Engineer: The target is a TerB family tellurite resistance protein from Myxococcota: MSYHRAVTFDDLEEGERIALMGLVRLMVHVDGEFSREEVQALSGLARDLGAARFWASMSEVQTMEVGDLTAIVGEVARPEIREWMYGVLLGIAAVDGIADGESELLGWLMDAWSLGD

The starting antibody Fv, numbered sequentially along each chain, is: VH: DVQLQESGPSLVKPSQTLSLTCSVTGDSVTRGQWSWIRKFPGNRLEYMGYVFVGGLTAYNPSLKSRISITRDTSKNQYYLDLNSVTTEDTATYYCANLRRGYWGQGTLVTVSA VL: DIVLTQSPATLSVTPGNSVSLSCRASQSVSNRLHWYQQKSHESPRLLIKYASELESGIPSRFRGRGRGTRFRLSINSVETEDFGMYFCQQDKSFPYTFGGGTKLEIK

Predicted complex (target, then binder):
């Protein structure tokens, strides 16, 4: 995984932005709540991407159905974005041990995006 | 080898709840989307919904108020409950994982007085 | 919901001849269109994924093509084992939907 500079929302297509924010929302849902360390990691991501757009995007995905979110995630096609998003989510989940629901979500994402091809 | 096996009643009375079990061997119900799909007389297929990672669910809006899909990871099973059935719910019911290409054999459920 | 319309409803063919089945979507599904076969007394079997990717173990006489709203499944030199129902299915937008099916039957 190569992250030589911080990715911003300008680097993402609209569908990729929604997919990232949807995955963060799903990760919160499957975990029940984030630890303080996970909240700090999430805040760092928001800063790197662009905080105002991050929180606006989070508000946008809160009203979306799970079926729509998972379908949009399936549409992410760019391999470098897939690998970057996976790494971001893994990093957030791993700061204090990966919860069972988080492990299930990451495993699904790996399969959905054929990571490691 | 992965096998999915539907079980439950073949006859249900109108207004009752249709309850089916899918038993999964060879893979874990924690992996991906585990679906219920039904085939009506006349070969029309309807995607009903799925249970997903962490127990998240997605339901076809046409069934939203009547459908519940749940899982039990310790038994490696997932379930369909369809409330308030009518004769229009008569169909062959399949459990499936479409991404992985798994389908059960299907079970015919008849809704009749 | 995205409606998938398959045509023809029934297609009669002599083994050895080639056929083409149509699936049209009510709005774009990009390449998120998959083809299933269902023979009598069997569960559906995935043939083609993502419009054109042949599933492992499926004979090369099956070919899928299309993108957007218009898709076709071709079977070159139909064999007796190919008779049955064929469905297209989309997973671009939830709820996922199936086409009404094409019955492939012996002449």

Analyst: Every structure here is modeled, and every verdict on binding is a prediction drawn from it, not a measurement.

Engineer: What does heavy Q33P + light K92R do?

Analyst: Predicted affinity decreases, so the starting sequence remains the working design. Heavy Q33 in CDR-H1 grazes target T70, whereas proline grazes target W108, and heavy Y50 loses its hydrogen bond to T70. In CDR-L3, lysine and arginine both form a salt bridge with target E75. Neither substitution can be blamed separately.

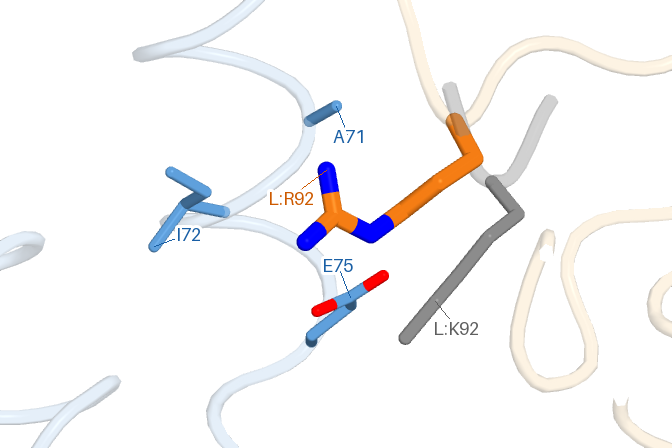
Light K92R is shown near target A71, I72 and E75, with the old side chain gray, the new one orange and target residues blue. Dashes in these pictures mark polar contacts in a single prediction; a bond that most other predictions lack is treated as absent in the text.

Engineer: How about heavy T30R + light S30N?

Analyst: Predicted affinity is essentially unchanged, and neither is kept. Heavy R30 in CDR-H1 preserves threonine's packing against target E104 and adds a salt bridge. Light N30 in CDR-L1 hydrogen-bonds to target E75, where serine has no stable partner. These added contacts bring no evident gain.

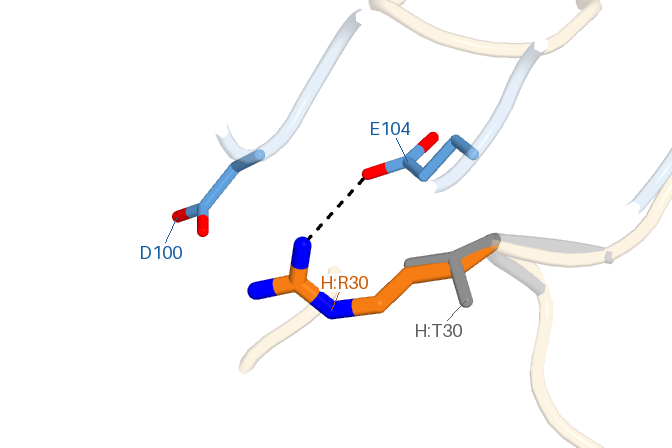
Heavy T30R is shown with target D100 and E104.

Engineer: And heavy F52M + L56E with light R32H + K92R?

Analyst: Predicted affinity decreases sharply, and the mutant cannot be placed reliably on the target. In the working design's CDR-H2, heavy F52 rests against target T70 and W108, and heavy L56 against target H29 and V30. Removing an aromatic ring and putting a charge on this largely nonpolar surface may be the cost.

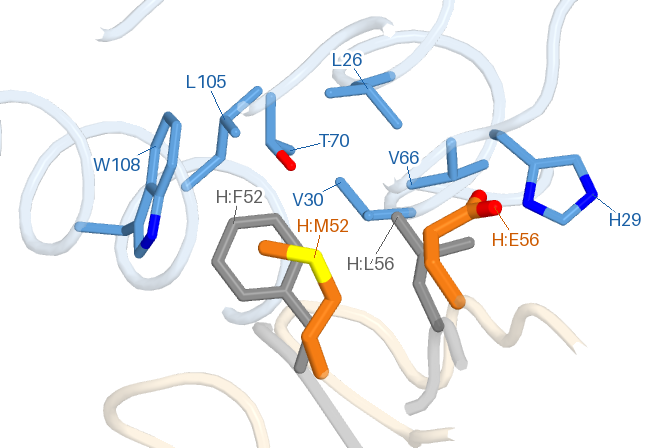
Heavy F52M + L56E appears with target H29, V30, T70 and W108.

Engineer: What about just light R32H + K92R?

Analyst: Predicted affinity increases, and this becomes the working design. Light R32 in CDR-L1 hydrogen-bonds to the backbone of target G74; the more compact histidine instead lies against target A71 and E75 and hydrogen-bonds to E75. Light R92 keeps the E75 salt bridge. The gain comes despite heavy Y50 losing its bond to target T70 and light F94 its packing against target G67. It also implicates the heavy pair in the previous mutant's decline.

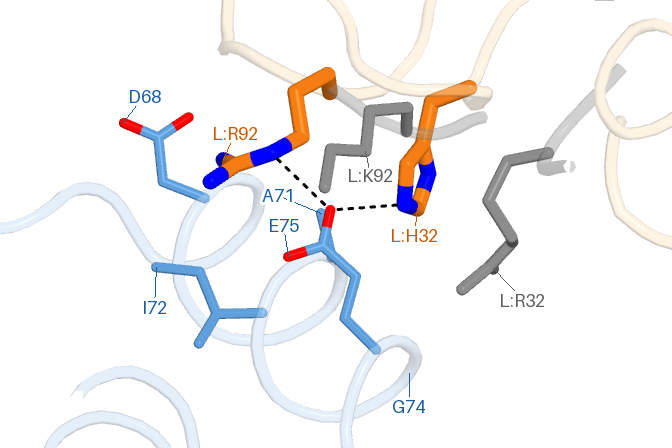
Light R32H + K92R appears with target A71, G74 and E75.

Engineer: What happens with heavy G54Y + light S93Y?

Analyst: There is a large decrease in predicted affinity. Heavy Y54 keeps glycine's backbone hydrogen bond to target E104 and adds contacts with target L26, V30 and G101. But the antibody shifts, heavy Y50 stops packing against target G67, and light Y93 loses serine's faint contact with target D68. The added bulk may disturb the overall fit.

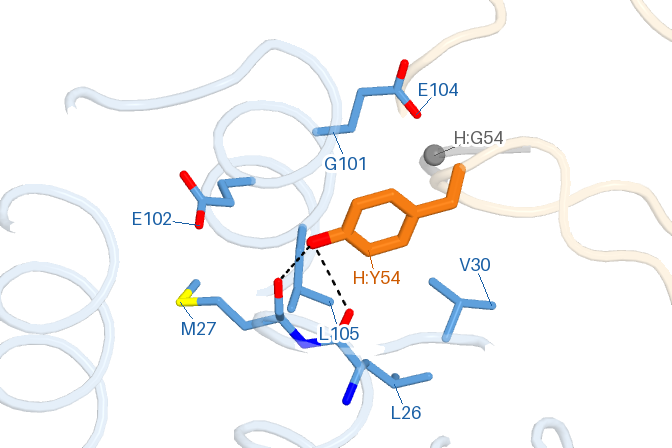
Heavy G54Y is drawn with target L26, V30, G101 and E104.

Engineer: And light N31D + R92K?

Analyst: Predicted affinity decreases. Neither residue at light 31 engages the target steadily. Light K92 retains the salt bridge to target E75 but not the packing, and light H32 loses target A71, although contacts form elsewhere. Arginine's broad, flat end may support this patch better, but the new negative charge could also matter.

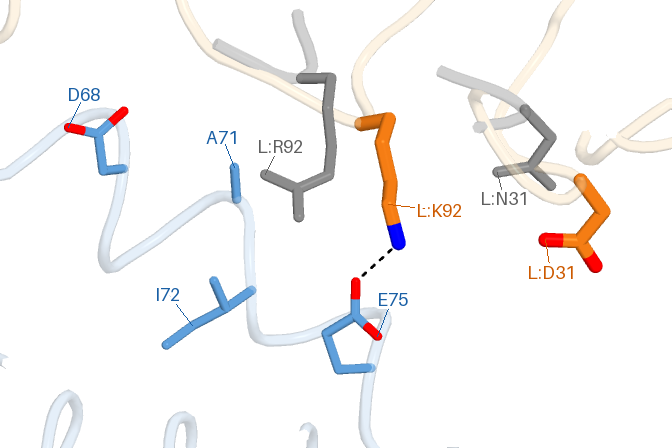
Light N31D + R92K is drawn with target D68, A71 and E75.

Engineer: How does heavy T30M + light S93D fare?

Analyst: Predicted affinity decreases steeply, with no dependable model of the complex. Methionine replaces a small polar residue against target E104, and aspartate replaces a serine beside target D68. Repulsion between the two aspartates is plausible but unproven.

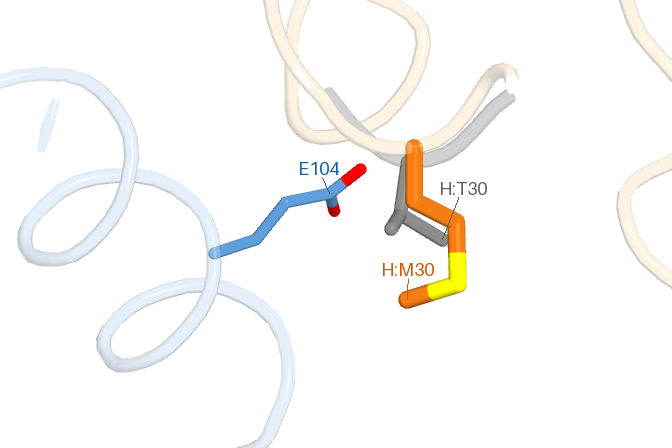
Heavy T30M is shown beside target E104.

Engineer: What about heavy V53A + light H32F?

Analyst: This mutant shows a large decrease in predicted affinity. Heavy A53 still touches target E104 and L105, with less side chain to bury. Light F32 lies against target G74 and E75 but cannot make histidine's hydrogen bond, and the packing against target A71 goes. Heavy-chain contacts around target G67 and T70 also rearrange, so the cause may be shared.

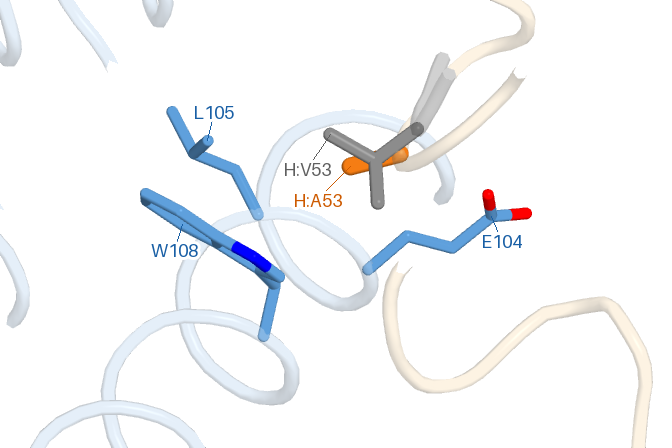
Heavy V53A appears with target E104, L105 and W108.

Engineer: And heavy V53I + light R92K?

Analyst: Again predicted affinity decreases sharply. The larger isoleucine adds target V30 to valine's contacts, and lysine keeps both packing and salt bridge at target E75. However, light H32 loses target A71, and light F94 loses its backbone hydrogen bond to target D68. With other contacts gained, these changes do not readily explain so large a drop.

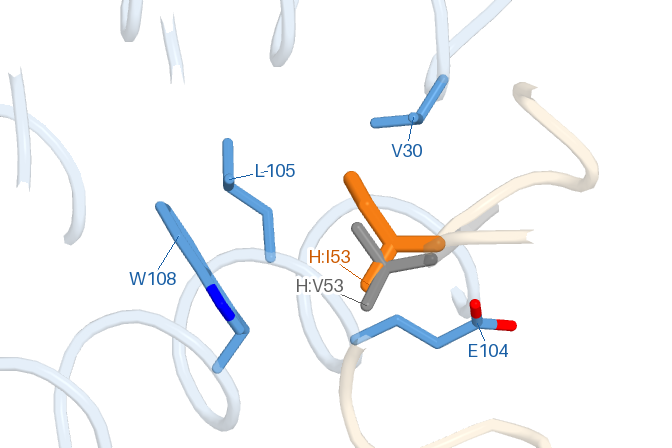
Heavy V53I appears with target V30, E104 and L105.

Engineer: What does heavy T30N + light R92S give?

Analyst: A steep decrease in predicted affinity, and no trustworthy placement. Serine has neither the length nor the charge to reproduce light R92's salt bridge with target E75. That is a likely cost, though the asparagine replacing threonine beside target E104 may contribute.

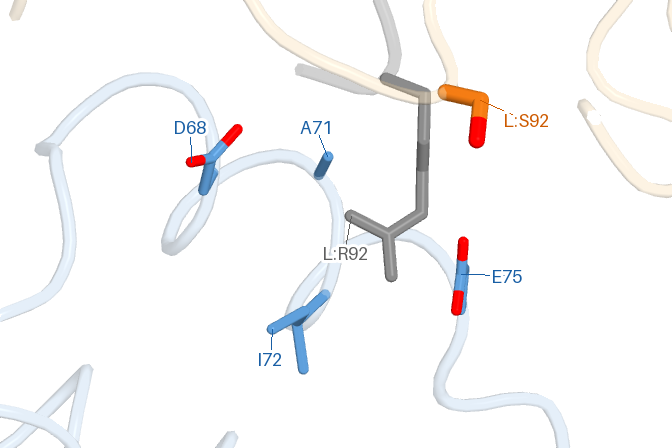
Light R92S is shown with target D68, A71 and E75.

Engineer: How about heavy R31M + light R92K?

Analyst: Predicted affinity decreases greatly. Heavy R31 in CDR-H1 forms a salt bridge with target D111, while neutral methionine only leans on target G107. Light K92 here leaves target E75 and just brushes target D68, and light H32 again loses target A71. Losing charge pairing on both chains probably hurts.

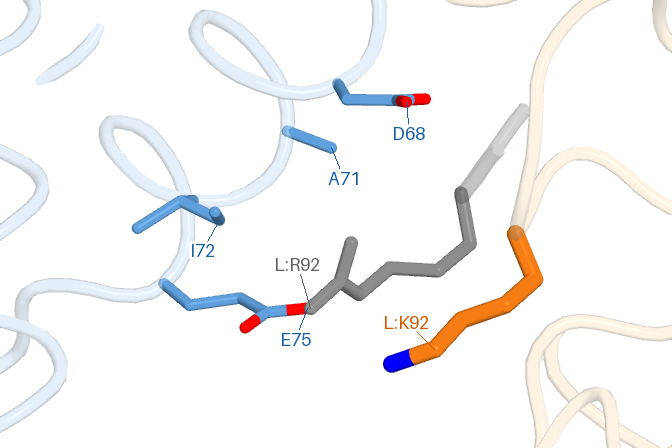
Light R92K is shown with target D68, A71 and E75.

Engineer: And heavy T30R + light H32L?

Analyst: Predicted affinity decreases by a wide margin. Heavy R30 adds its salt bridge to target E104. Light L32 still touches target E75 but gives up the hydrogen bond and the contact with target A71. Since heavy T30R appeared in an earlier neutral mutant, suspicion falls on leucine, which like phenylalanine offers a carboxylate no polar partner.

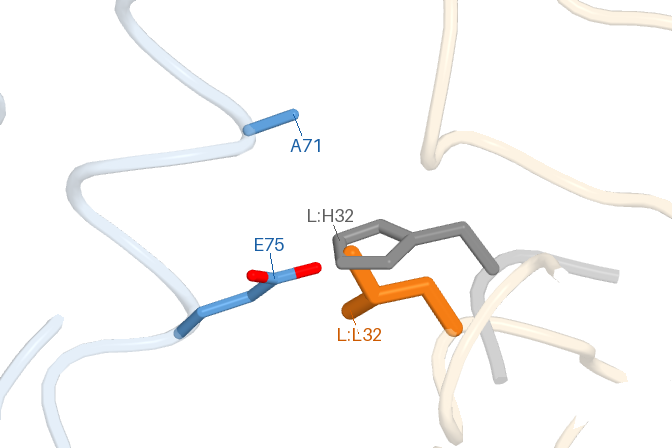
Light H32L is drawn with target A71 and E75.

Engineer: What about heavy T30R with light S30N + S93K + F94W?

Analyst: Predicted affinity increases, and all four enter the working design. Heavy R30 pairs with target E104, and light N30 hydrogen-bonds to target E75. In CDR-L3, light K93 turns a marginal contact with target D68 into a salt bridge, while the larger light W94 keeps the backbone bond to D68 and reaches target E65. Light Y96 gains a bond to the backbone of target G67 as heavy Y50 loses packing there. The first two substitutions were neutral together earlier, which suggests, without isolating it, a benefit from the CDR-L3 pair.

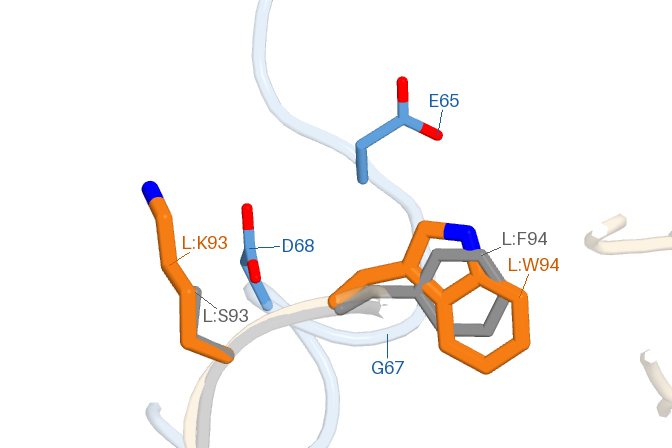
Light S93K + F94W is drawn with target E65, G67 and D68.

Engineer: How does heavy Q33P + Y50W fare?

Analyst: It brings an increase in predicted affinity, and both are carried forward. Heavy W50 in CDR-H2 trades tyrosine's hydrogen bond to the target G67 backbone for packing against target V66, which heavy F52 relinquishes. Proline again swaps a slight touch on target T70 for one on target W108. A broad indole plausibly suits the nonpolar valine, but the two effects are not separated.

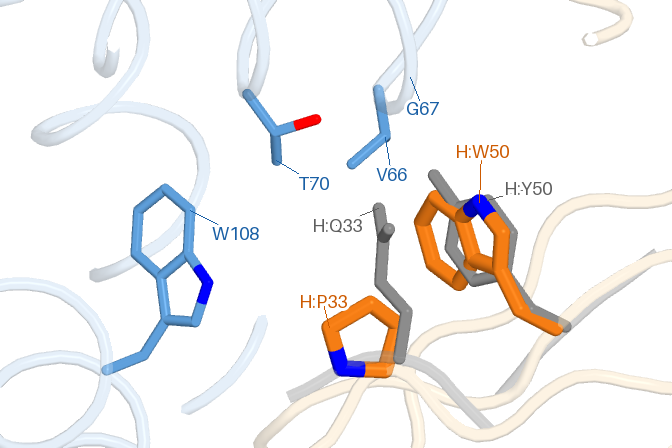
Heavy Q33P + Y50W appears with target V66, G67, T70 and W108.

Engineer: And heavy G54S with light H32E + K93R + Y96F?

Analyst: Predicted affinity decreases sharply, and the binding geometry is uncertain. Light E32 would put an acid beside target E75, and light F96 lacks the hydroxyl that probably bonds to target G67. Light R93 keeps the charge facing target D68, while heavy S54 adds a side chain where glycine's backbone meets target E104. Any of them could contribute.

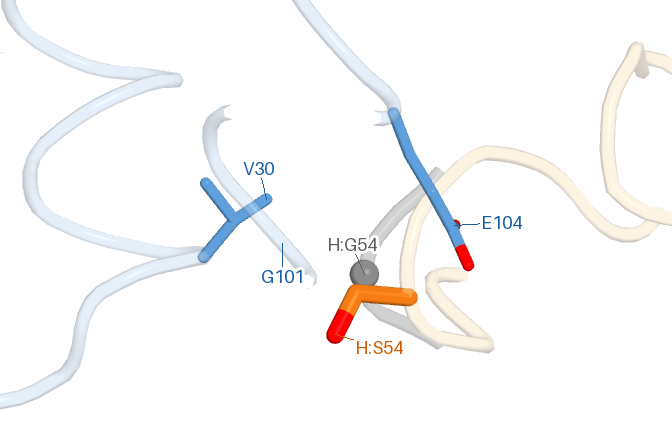
Heavy G54S appears with target V30, G101 and E104.

Engineer: What happens with light R92K + W94F?

Analyst: Predicted affinity decreases. Lysine holds the salt bridge to target E75 but loses the packing. Phenylalanine holds the backbone bond to target D68 but no longer covers target E65 and G67, and light Y96 also loses G67. The larger residues seem to seat CDR-L3 better, even though heavy W50 and F52 pick up contacts in this mutant.

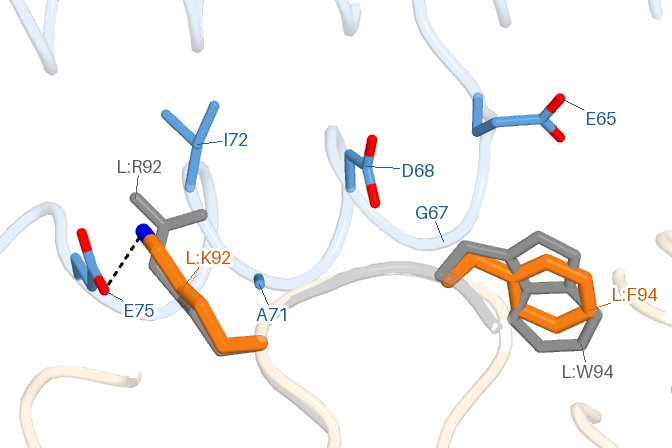
Light R92K + W94F is shown with target E65, G67, D68 and E75.

Engineer: And heavy G54R + light W94F?

Analyst: The result is a decrease in predicted affinity. Heavy R54 keeps the backbone bond to target E104, touches target G101 and hydrogen-bonds to the backbones of target L26 and M27. Yet heavy L56 loses target V30, light F94 lacks tryptophan's contacts with target E65 and G67, and light Y96 stops packing against G67. The new polar contacts apparently do not repay the lost packing.

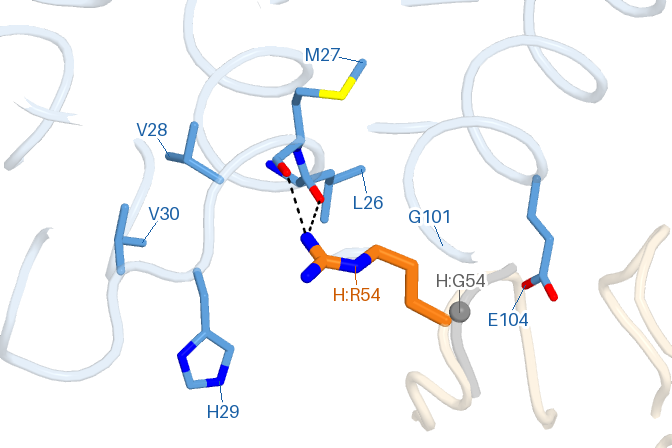
Heavy G54R is shown with target L26, M27, V30, G101 and E104.

Engineer: Which design is best overall?

Analyst: The one carrying heavy T30R + Q33P + Y50W and light S30N + R32H + K92R + S93K + F94W. Its predicted affinity is far above the start's, and its interface is modeled with confidence: VH: DVQLQESGPSLVKPSQTLSLTCSVTGDSVRRGPWSWIRKFPGNRLEYMGWVFVGGLTAYNPSLKSRISITRDTSKNQYYLDLNSVTTEDTATYYCANLRRGYWGQGTLVTVSA VL: DIVLTQSPATLSVTPGNSVSLSCRASQSVNNHLHWYQQKSHESPRLLIKYASELESGIPSRFRGRGRGTRFRLSINSVETEDFGMYFCQQDRKWPYTFGGGTKLEIK

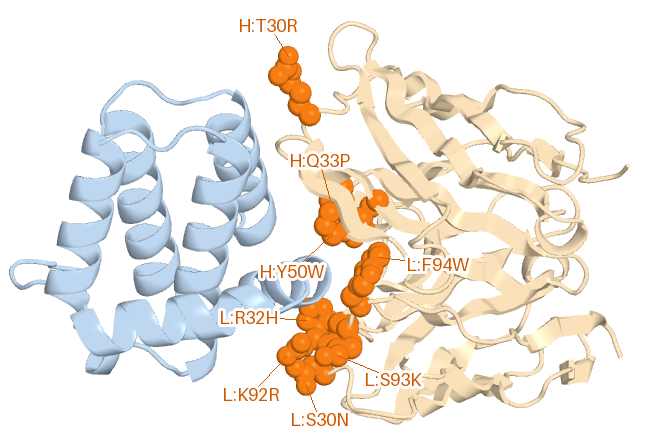
The whole final complex shows the target in pale blue and the binder in pale orange, with side chains that differ from the start as orange spheres.

Engineer: So what does this target want from a binder?

Analyst: The predictions favor positive charges and hydrogen-bond donors facing its acidic residues. Heavy R30 and framework R71 meet target E104, heavy R100 meets target D111, and light K93 meets target D68. Around target E75 they favor light H32 and R92, with light N30 alongside.

They also favor aromatic and aliphatic packing: heavy W50 on target V66, heavy F52 on target T70 and W108, heavy V53 on target L105, heavy L56 on target H29 and V30, and light W94 and Y96 around target G67.

They disfavor acids at heavy 56 or light 32 and 93, nonpolar replacements for light H32, shorter side chains at light 92 and 94, and the replacements tried for heavy V53 and G54. Because substitutions always came in groups, each of these preferences is an inference, and extra contacts alone do not guarantee higher predicted affinity.